Researcher: How does a binder grip a surface made largely of loops, where greasy side chains lie among polar groups that give up water only at a cost? That is the problem at this site on the aldehyde-activating protein from Burkholderiales, and the binder is a nanobody.

Target sequence: MTANACECFKPNGTTQWTDRTDIGATADHWDMTHMRCAKCGTHWVRAFTEHEAFSRSGRFYRAPVTDAELSEITADAALARIEAAPLRIAGGSRFDGVEHVSSGPAQLMTAS

Starting nanobody: EVQLVESGGGLVQAGGSLRLSCVASGITLSNHNLAWYRQPPGNERDWVATIFDDLTVYADSVKGRFTVSRDNAKNTLYLQMNSLEPEDTATYYCWDINTGIWGQGTLVTVSS

Predicted structure:
């Protein structure tokens, strides 16, 4: 399956997700999930946070992972994978519903 | 079967240039998101650059000195490395983000 043509690797695409599974929450309150693209089968981990008292505080970051990386993955490990990812897609109301791509090491913060 | 094979590494003086190649088989490289990583002796693999769609993103340590390109006819990804420094000494790997397949690596040694 050629995955580069798949919408799941593109910001602002219309991706259908399957196999959604909670990984858990980090100490900094990232809600971590695993999901799989229904079209190409690629596995993704997703970090989500929001502060309901503040408008435009919701945000997610997602990055592709392999089957091997999912084995025994913890919430902290999933976050670390997103923070180190060579390709990471971000979205949510913090970004006014516009998704964008970033790459390489980052420190994802819930306090802003 | 997906394979990535790096080549072009060697010994070069500081200030010199090298071009690394990553030849893919089992995939059409232009349809995939790809990254270059490097592993300095005794250290972890560090992200170098990502190519996705029409965009390339570089680590700060190599920005302005390294350039990624593709040759779709040869199914090959290149890393042009200019103004090399001893700190660039590492085994360089290409990585197919979509499949999770790593190449076997090519050693670059930069002498002072």
């Amino acid at each position: 399956m050629t995955a580069n043509a798949c919408e799941c690797f593109k910001p602002n695409g219309t991706t259908q997700w399957t196999d959604r599974t909670d990984i858990g929450a980090t100490a900094d309150h990232w809600d971590m999930t695993h999901m799989r693209c229904a079209k190409c089968g690629t596995h993704w981990v997703r970090a989500f946070t929001e502060h309901e008292a503040f408008s435009r505080s919701g945000r997610f970051y997602r990055a592709p992972v392999t089957d091997a990386e999912l084995s025994e993955i913890t919430a902290d490990a999933a976050l670390a994978r997103i923070e180190a990812a060579p390709l990471r897609i971000a979205g949510g109301s913090r970004f006014d519903g516009v998704e964008h791509v970033s790459s390489g090491p980052a420190q994802l913060m819930t306090a802003s | 079967e997906v394979q990535l094979v790096e080549s072009g590494g060697g010994l070069v003086q500081a200030g010199g240039s090298l071009r690394l190649s990553c030849v893919a088989s089992g995939i059409t490289l232009s349809n995939h998101n790809l990254a270059w990583y490097r592993q300095p002796p005794g250290n972890e693999r560090d992200w170098v650059a990502t190519i996705f769609d029409d965009l390339t993103v570089y680590a700060d340590s190599v920005k302005g000195r390294f350039t990624v390109s593709r040759d779709n006819a040869k199914n090959t990804l290149y890393l042009q490395m200019n103004s090399l420094e001893p700190e660039d000494t590492a085994t360089y790997y290409c990585w197919d983000i979509n499949t999770g397949i790593w190449g076997q690596g090519t050693l670059v040694t930069v002498s002072s």

Modeller: All the structures here are computed, and every verdict on binding comes from calculation rather than experiment. Numbering runs sequentially along each chain, without an antibody scheme. At the start, the nanobody's CDR1 loop hydrogen-bonds to target Asn4, while its framework residues Tyr37 and Trp47 rest on target Pro86. CDR2 and CDR3 add contacts around that proline and the neighbouring Leu87.

Researcher: Would Thr99Phe, in CDR3, disrupt binding to the target?

Modeller: Yes, binding is predicted to suffer. Thr99 only grazes target Thr66, and the phenylalanine design cannot be placed reliably. So slight a contact does not explain the loss. The starting design stays.

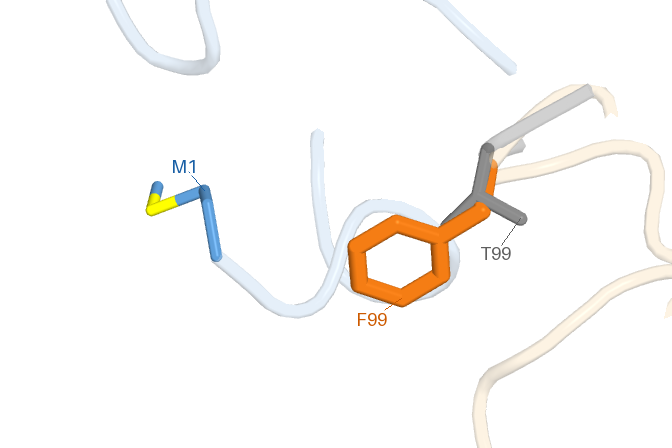
Thr99Phe laid onto the earlier pose near target Met1, with the old side chain gray, the new one orange and target residues blue, as in all the close-ups. Here and below, any dashes link polar atoms that lie close in one sampled model; the discussion ignores those that don't recur across predictions.

Researcher: How would you characterise the impact of Ser30Asn with Thr50Glu on the bound state?

Modeller: The modelled bound state is greatly destabilised, with no trustworthy pose. Ser30, in CDR1, just brushes target Asn4, but Thr50, in CDR2, lies against target Pro86 and hydrogen-bonds to its backbone. A charged glutamate may suit that spot poorly, though the two mutations cannot be separated.

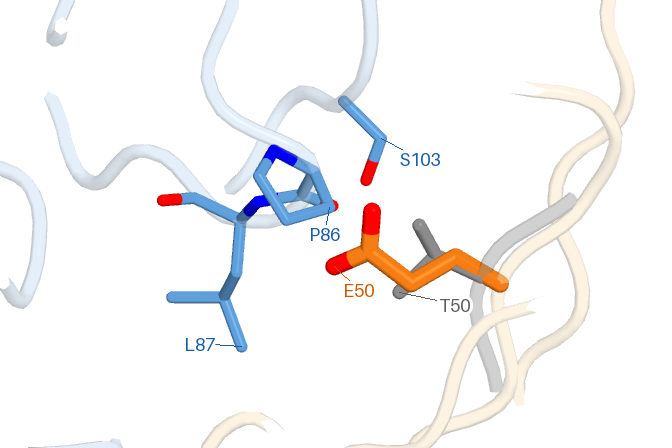
Thr50Glu laid onto the earlier pose beside target Pro86, Leu87 and Ser103.

Researcher: Is Ser30Thr with His32Asn, both in CDR1, harmful or helpful to the complex?

Modeller: Very harmful, by prediction. His32 has a backbone hydrogen bond to target Asn4, and the new design finds no dependable position. Asparagine has the same backbone groups, so any effect may come through loop shape, and Thr30 could equally be responsible.

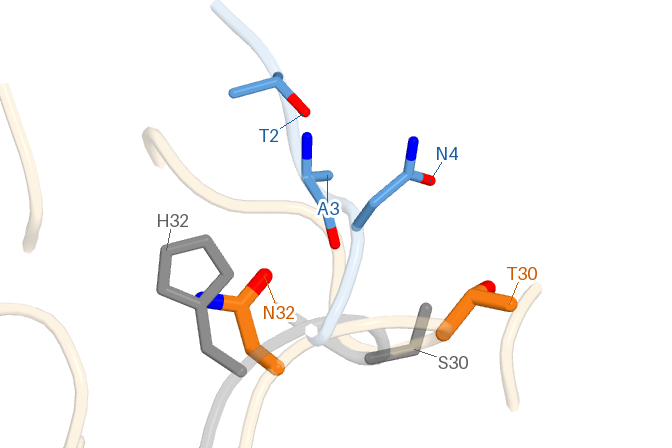
His32Asn and Ser30Thr near target Thr2, Ala3 and Asn4.

Researcher: Relative to the best design so far, would Asn33Ser raise or lower binding?

Modeller: Lower it, according to the prediction. Asn33, in CDR1, sits against target Leu87, and with serine the placement becomes uncertain. In these surroundings, the shorter side chain may leave that leucine less well covered.

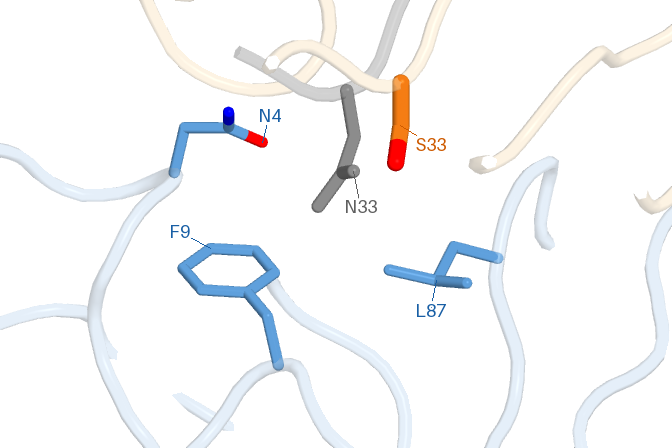
Asn33Ser with target Asn4, Phe9 and Leu87.

Researcher: How is the thermodynamic favourability of binding affected by Ser30Arg?

Modeller: It is predicted to go down. Ser30 has only its faint touch on target Asn4, and the design with the long, charged arginine has no convincing pose. The contacts give no clear cause.

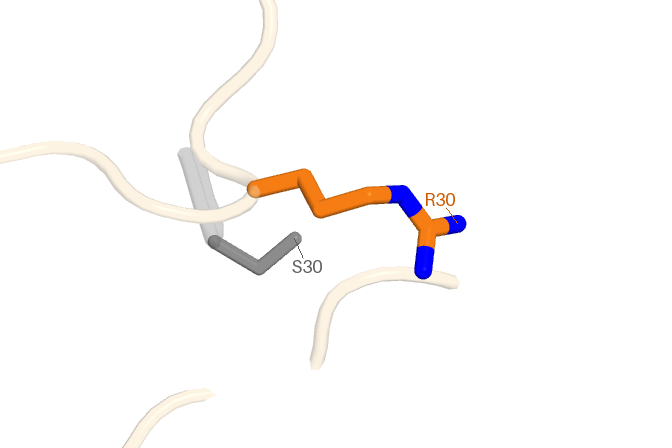
Ser30Arg, with no target residue close enough to be drawn.

Researcher: Does His32Arg reduce binding to the target?

Modeller: Yes, it sharply reduces predicted binding. The backbone bond from His32 to target Asn4 gives way to an unresolved arrangement. Histidine may help shape CDR1 in a way arginine cannot. The starting design remains the best so far.

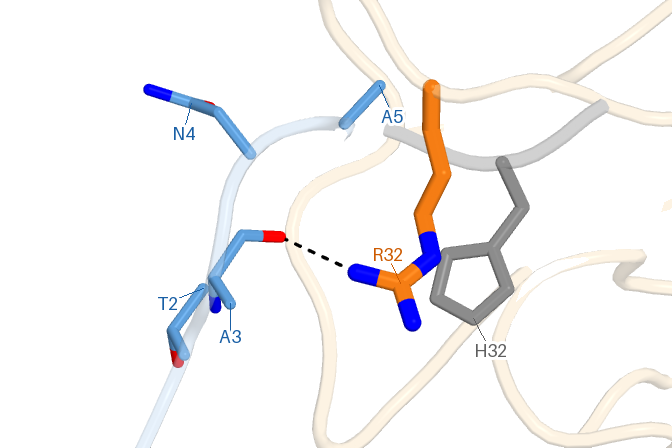
His32Arg beside target Thr2, Ala3, Asn4 and Ala5.

Researcher: Would Phe52Tyr, in CDR2, disrupt binding?

Modeller: No, it enhances predicted binding. Phe52 lies against target Leu87 and Val101, and tyrosine keeps both while also reaching target Pro11. The ring presumably preserves the hydrophobic fit, and the hydroxyl extends it towards a loop with polar backbone groups. Tyr52 is carried forward.

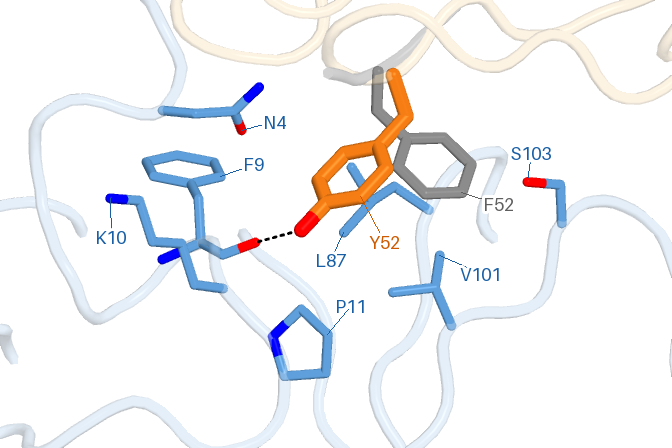
Phe52Tyr among target Phe9, Pro11, Leu87 and Val101.

Researcher: With Tyr52 in place, what does Asn33Ser do to the bound state?

Modeller: The computed bound state is strongly destabilised. Asn33 still leans on target Leu87, and the serine design again lacks a credible pose. Tyr52 alone does not appear to compensate for the shorter side chain.

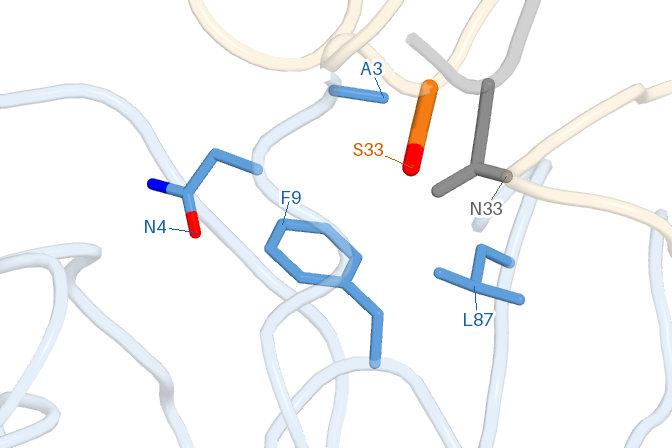
Asn33Ser near target Ala3, Asn4, Phe9 and Leu87.

Researcher: Is Tyr52Leu with Asp53Asn harmful or helpful?

Modeller: Very harmful, the model suggests. Tyr52 spans target Pro11, Leu87 and Val101, while its CDR2 neighbour Asp53 skims target Asn4. The design loses a ring and a negative charge together and cannot be positioned with confidence, so the blame cannot be divided.

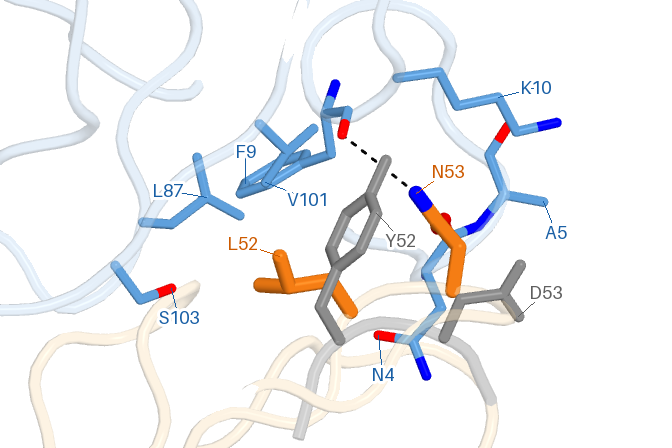
Tyr52Leu and Asp53Asn with target Asn4, Phe9, Leu87 and Val101.

Researcher: Would Thr50Phe with Asp53Gly be expected to raise or lower binding?

Modeller: Lower it considerably, as modelled, and no reliable pose emerges. Phenylalanine has no hydroxyl to offer the backbone of target Pro86, which Thr50 bonds to, and it needs much more room. Glycine removes the side chain near target Asn4 and may loosen CDR2. Either could matter.

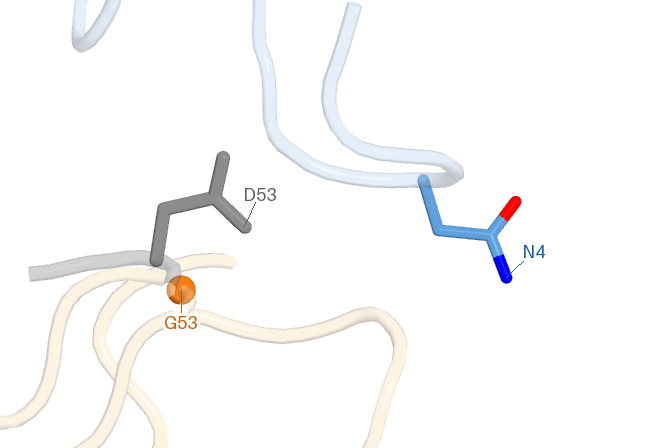
Asp53Gly near target Asn4.

Researcher: How does Tyr52Leu on its own affect the favourability of binding?

Modeller: It goes down in the prediction. Leucine still meets target Leu87 and Val101 but loses Pro11. The pose also shifts, and binder Trp47 comes off target Pro86. Since leucine is hydrophobic too, I infer that tyrosine's reach and flat shape count here. The Tyr52 design stays.

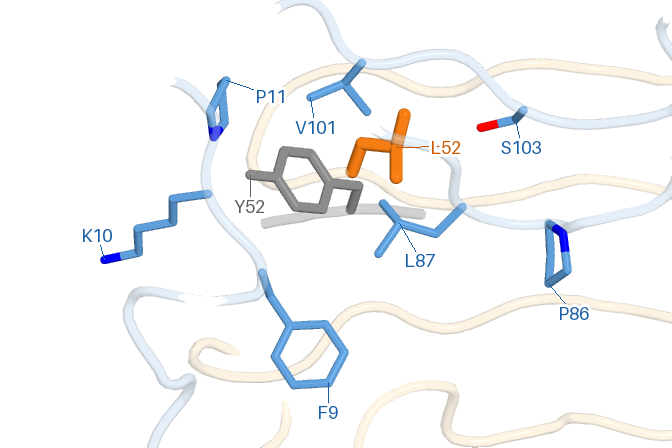
Tyr52Leu among target Pro11, Pro86, Leu87 and Val101.

Researcher: Does His32Arg with Asp53Ser reduce binding?

Modeller: Yes, predicted binding falls steeply, and the placement is unreliable. In the best design so far, His32 only brushes target Ala3 and Asp53 only brushes target Asn4, which explains little. Arg32 was already damaging alone, so this says little about Ser53.

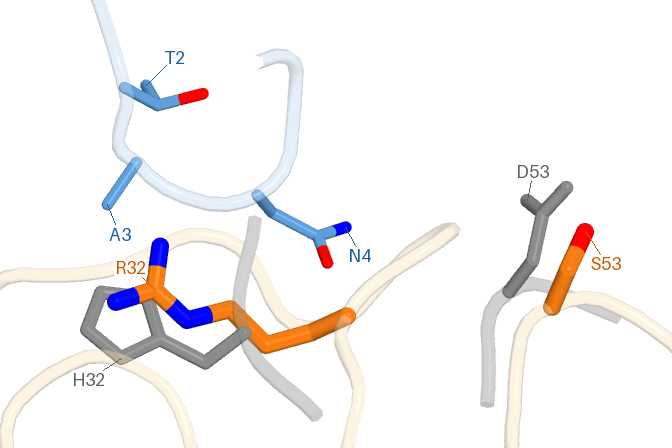
Asp53Ser and His32Arg near target Thr2, Ala3 and Asn4.

Researcher: Would Asn31Thr in CDR1, together with Val57Phe in CDR2, disrupt binding?

Modeller: No, binding is predicted to improve. Asn31 has by now only glancing contact with target Thr2, Ala3 and Asn4. Thr31 settles against target Asn4 and Ala5, forming a backbone-to-backbone hydrogen bond with Ala5. Phe57 keeps valine's contact with target Ser103 and adds Val101, and binder Thr50 gains a hydrogen bond to Ser103.

The branched threonine may favour an extended backbone suited to pairing, while the ring may cover more hydrophobic surface. Neither can take sole credit, and both are carried forward.

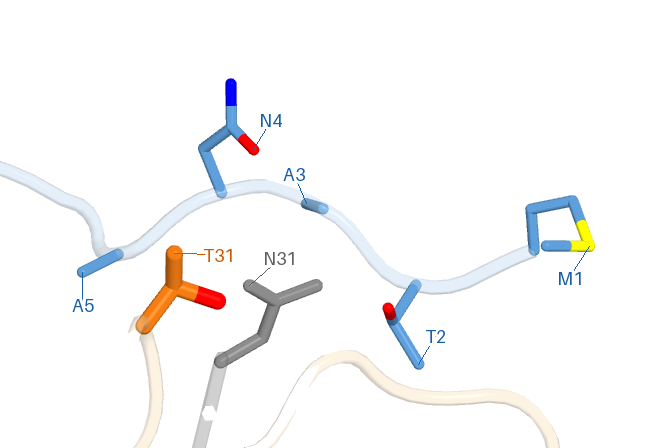
Asn31Thr alongside target Thr2, Ala3, Asn4 and Ala5.

Researcher: How would you characterise the impact of Asn33Ser with Trp95Gln?

Modeller: The modelled bound state is stabilised. Ser33 exchanges asparagine's contact with target Leu87 for a hydrogen bond to target Asn4. In CDR3, Trp95 now only grazes target Thr66 and Pro86, and Gln95 grazes just Pro86. Binder Asp53 and Asn98 also gain hydrogen bonds to Asn4, and Asp53 comes to rest on target Ala3, although binder Thr50 loses its bond to target Ser103.

Serine alone fared badly twice, so its value seems to depend on context. Removing the bulky tryptophan may let the loops close around Asn4, or Thr31 and Phe57 may have prepared the way. Both new mutations join the best design so far.

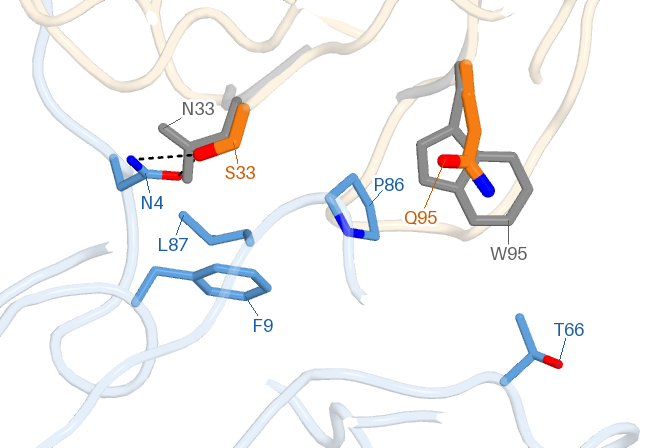
Asn33Ser and Trp95Gln with target Asn4, Thr66, Pro86 and Leu87.

Researcher: Is Phe57Asn harmful or helpful?

Modeller: Neither; it is predicted to be roughly neutral. Asparagine gives up phenylalanine's contact with target Val101 but stays against Ser103 and hydrogen-bonds to it. Binder Thr31 slips from target Ala5, losing the backbone bond, towards Ala3 and Asn4, and binder Ser33 loses its bond to Asn4. The gains and losses apparently balance, so a ring seems optional here. Phe57 is retained.

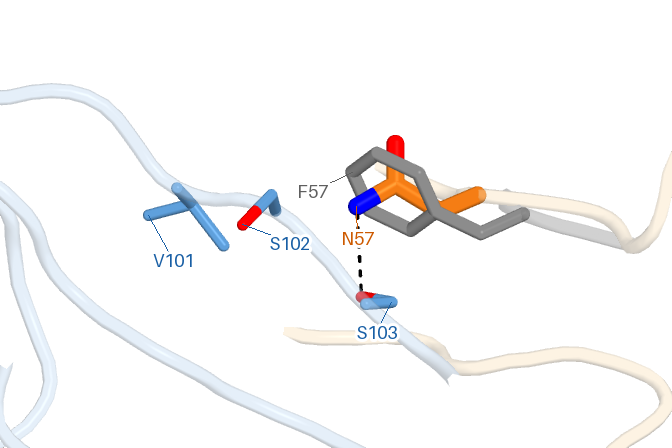
Phe57Asn beside target Val101, Ser102 and Ser103.

Researcher: Would Ser30Tyr with Asp53Thr raise or lower binding?

Modeller: Lower it, the calculation suggests. Ser30 now rests on target Thr2, while Asp53 lies against target Ala3 and hydrogen-bonds to Asn4, including its backbone. Neither replacement keeps a steady contact. Binder Ser33 and Asn98 also lose their bonds to Asn4, and binder Thr31 its bond to target Ala5. This looks like an interdependent network coming apart, though either mutation could trigger it.

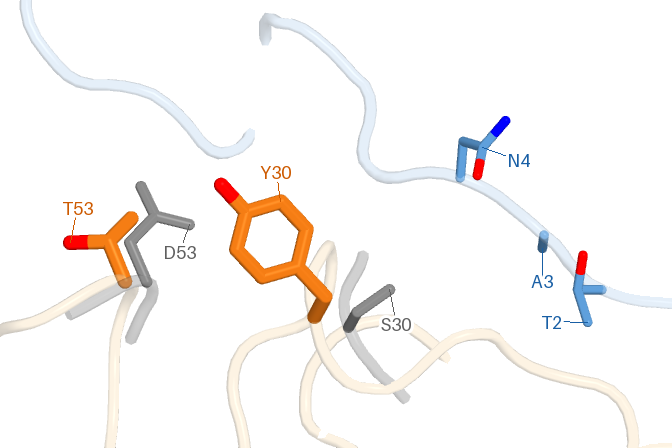
Asp53Thr and Ser30Tyr near target Thr2, Ala3 and Asn4.

Researcher: How is the favourability of binding affected by Asn98Thr, in CDR3?

Modeller: Its computed value goes down. Like asparagine, threonine hydrogen-bonds to target Asn4 and lies against Phe9, and it even adds Ala3. However, binder Thr31 loses its backbone bond to target Ala5, and binder Asp53 loses its Ala3 contact and a bond to Asn4. The shorter, branched side chain may hold this segment of the target in a position that suits its other partners less well.

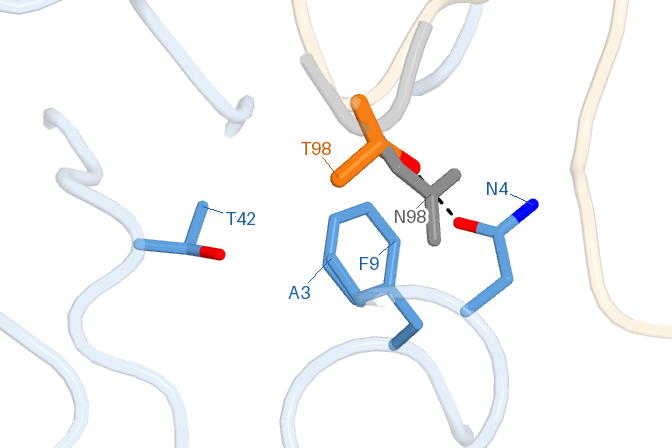
Asn98Thr with target Ala3, Asn4, Phe9 and Thr42.

Researcher: Does Ile97Phe reduce binding?

Modeller: Yes, the predicted reduction is large. Ile97, in CDR3, nestles against target Pro86 and Leu87, and the phenylalanine design has no dependable pose. Both side chains are hydrophobic, so the likely trouble is fitting a larger, rigid ring into that space.

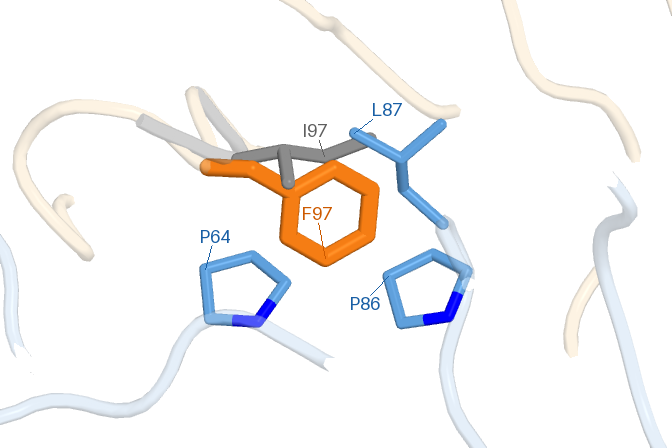
Ile97Phe laid onto the earlier pose beside target Pro64, Pro86 and Leu87.

Researcher: Which design is best overall?

Modeller: The one carrying Asn31Thr, Asn33Ser, Phe52Tyr, Val57Phe and Trp95Gln. Its predicted binding is far better than that of the starting design, and its interface is modelled with confidence.

Final nanobody: EVQLVESGGGLVQAGGSLRLSCVASGITLSTHSLAWYRQPPGNERDWVATIYDDLTFYADSVKGRFTVSRDNAKNTLYLQMNSLEPEDTATYYCQDINTGIWGQGTLVTVSS

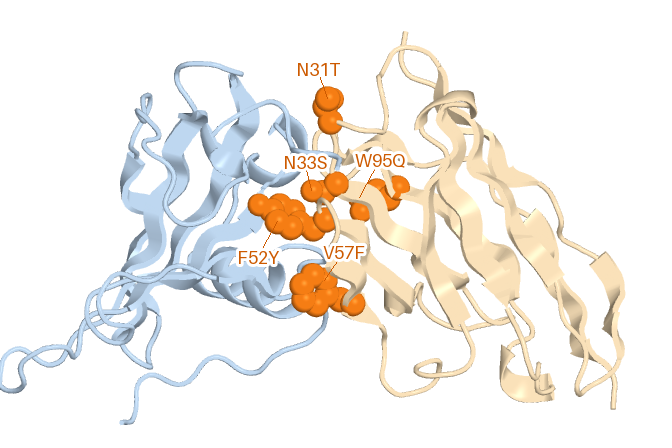
The whole final complex, with the target pale blue, the binder pale orange and the side chains that differ from the start as orange spheres.

Researcher: What does this target want from a binder?

Modeller: The predictions favour a close fit over its Pro86, Leu87 and Val101. Binder Tyr37, Trp47 and Ile97 cover the proline, with Trp47 extending across target Ser103 to Pro105, and the small, polar Thr50 bonds to the proline's backbone. Position 52 does best with tyrosine, which covers target Leu87 and Val101 and, in the final model, hydrogen-bonds to the backbone of target Phe9. Position 57 accepts either phenylalanine or asparagine.

They also favour compact polar partners for the target's N-terminal segment. Binder Ser33, Asp53 and Asn98 converge on target Asn4, while binder Thr31 pairs with the backbone of target Ala5. Ser33 is favoured only in the company of Thr31, Phe57 and Gln95.

The predictions argue against arginine at binder positions 30 and 32, leucine at 52, threonine at 98, and phenylalanine at 97 or 99. Replacing Thr50 or Asp53 also looks risky, though that evidence comes only from paired mutations. Above all, they favour side chains that make their own contacts while preserving the hydrogen bonds around them.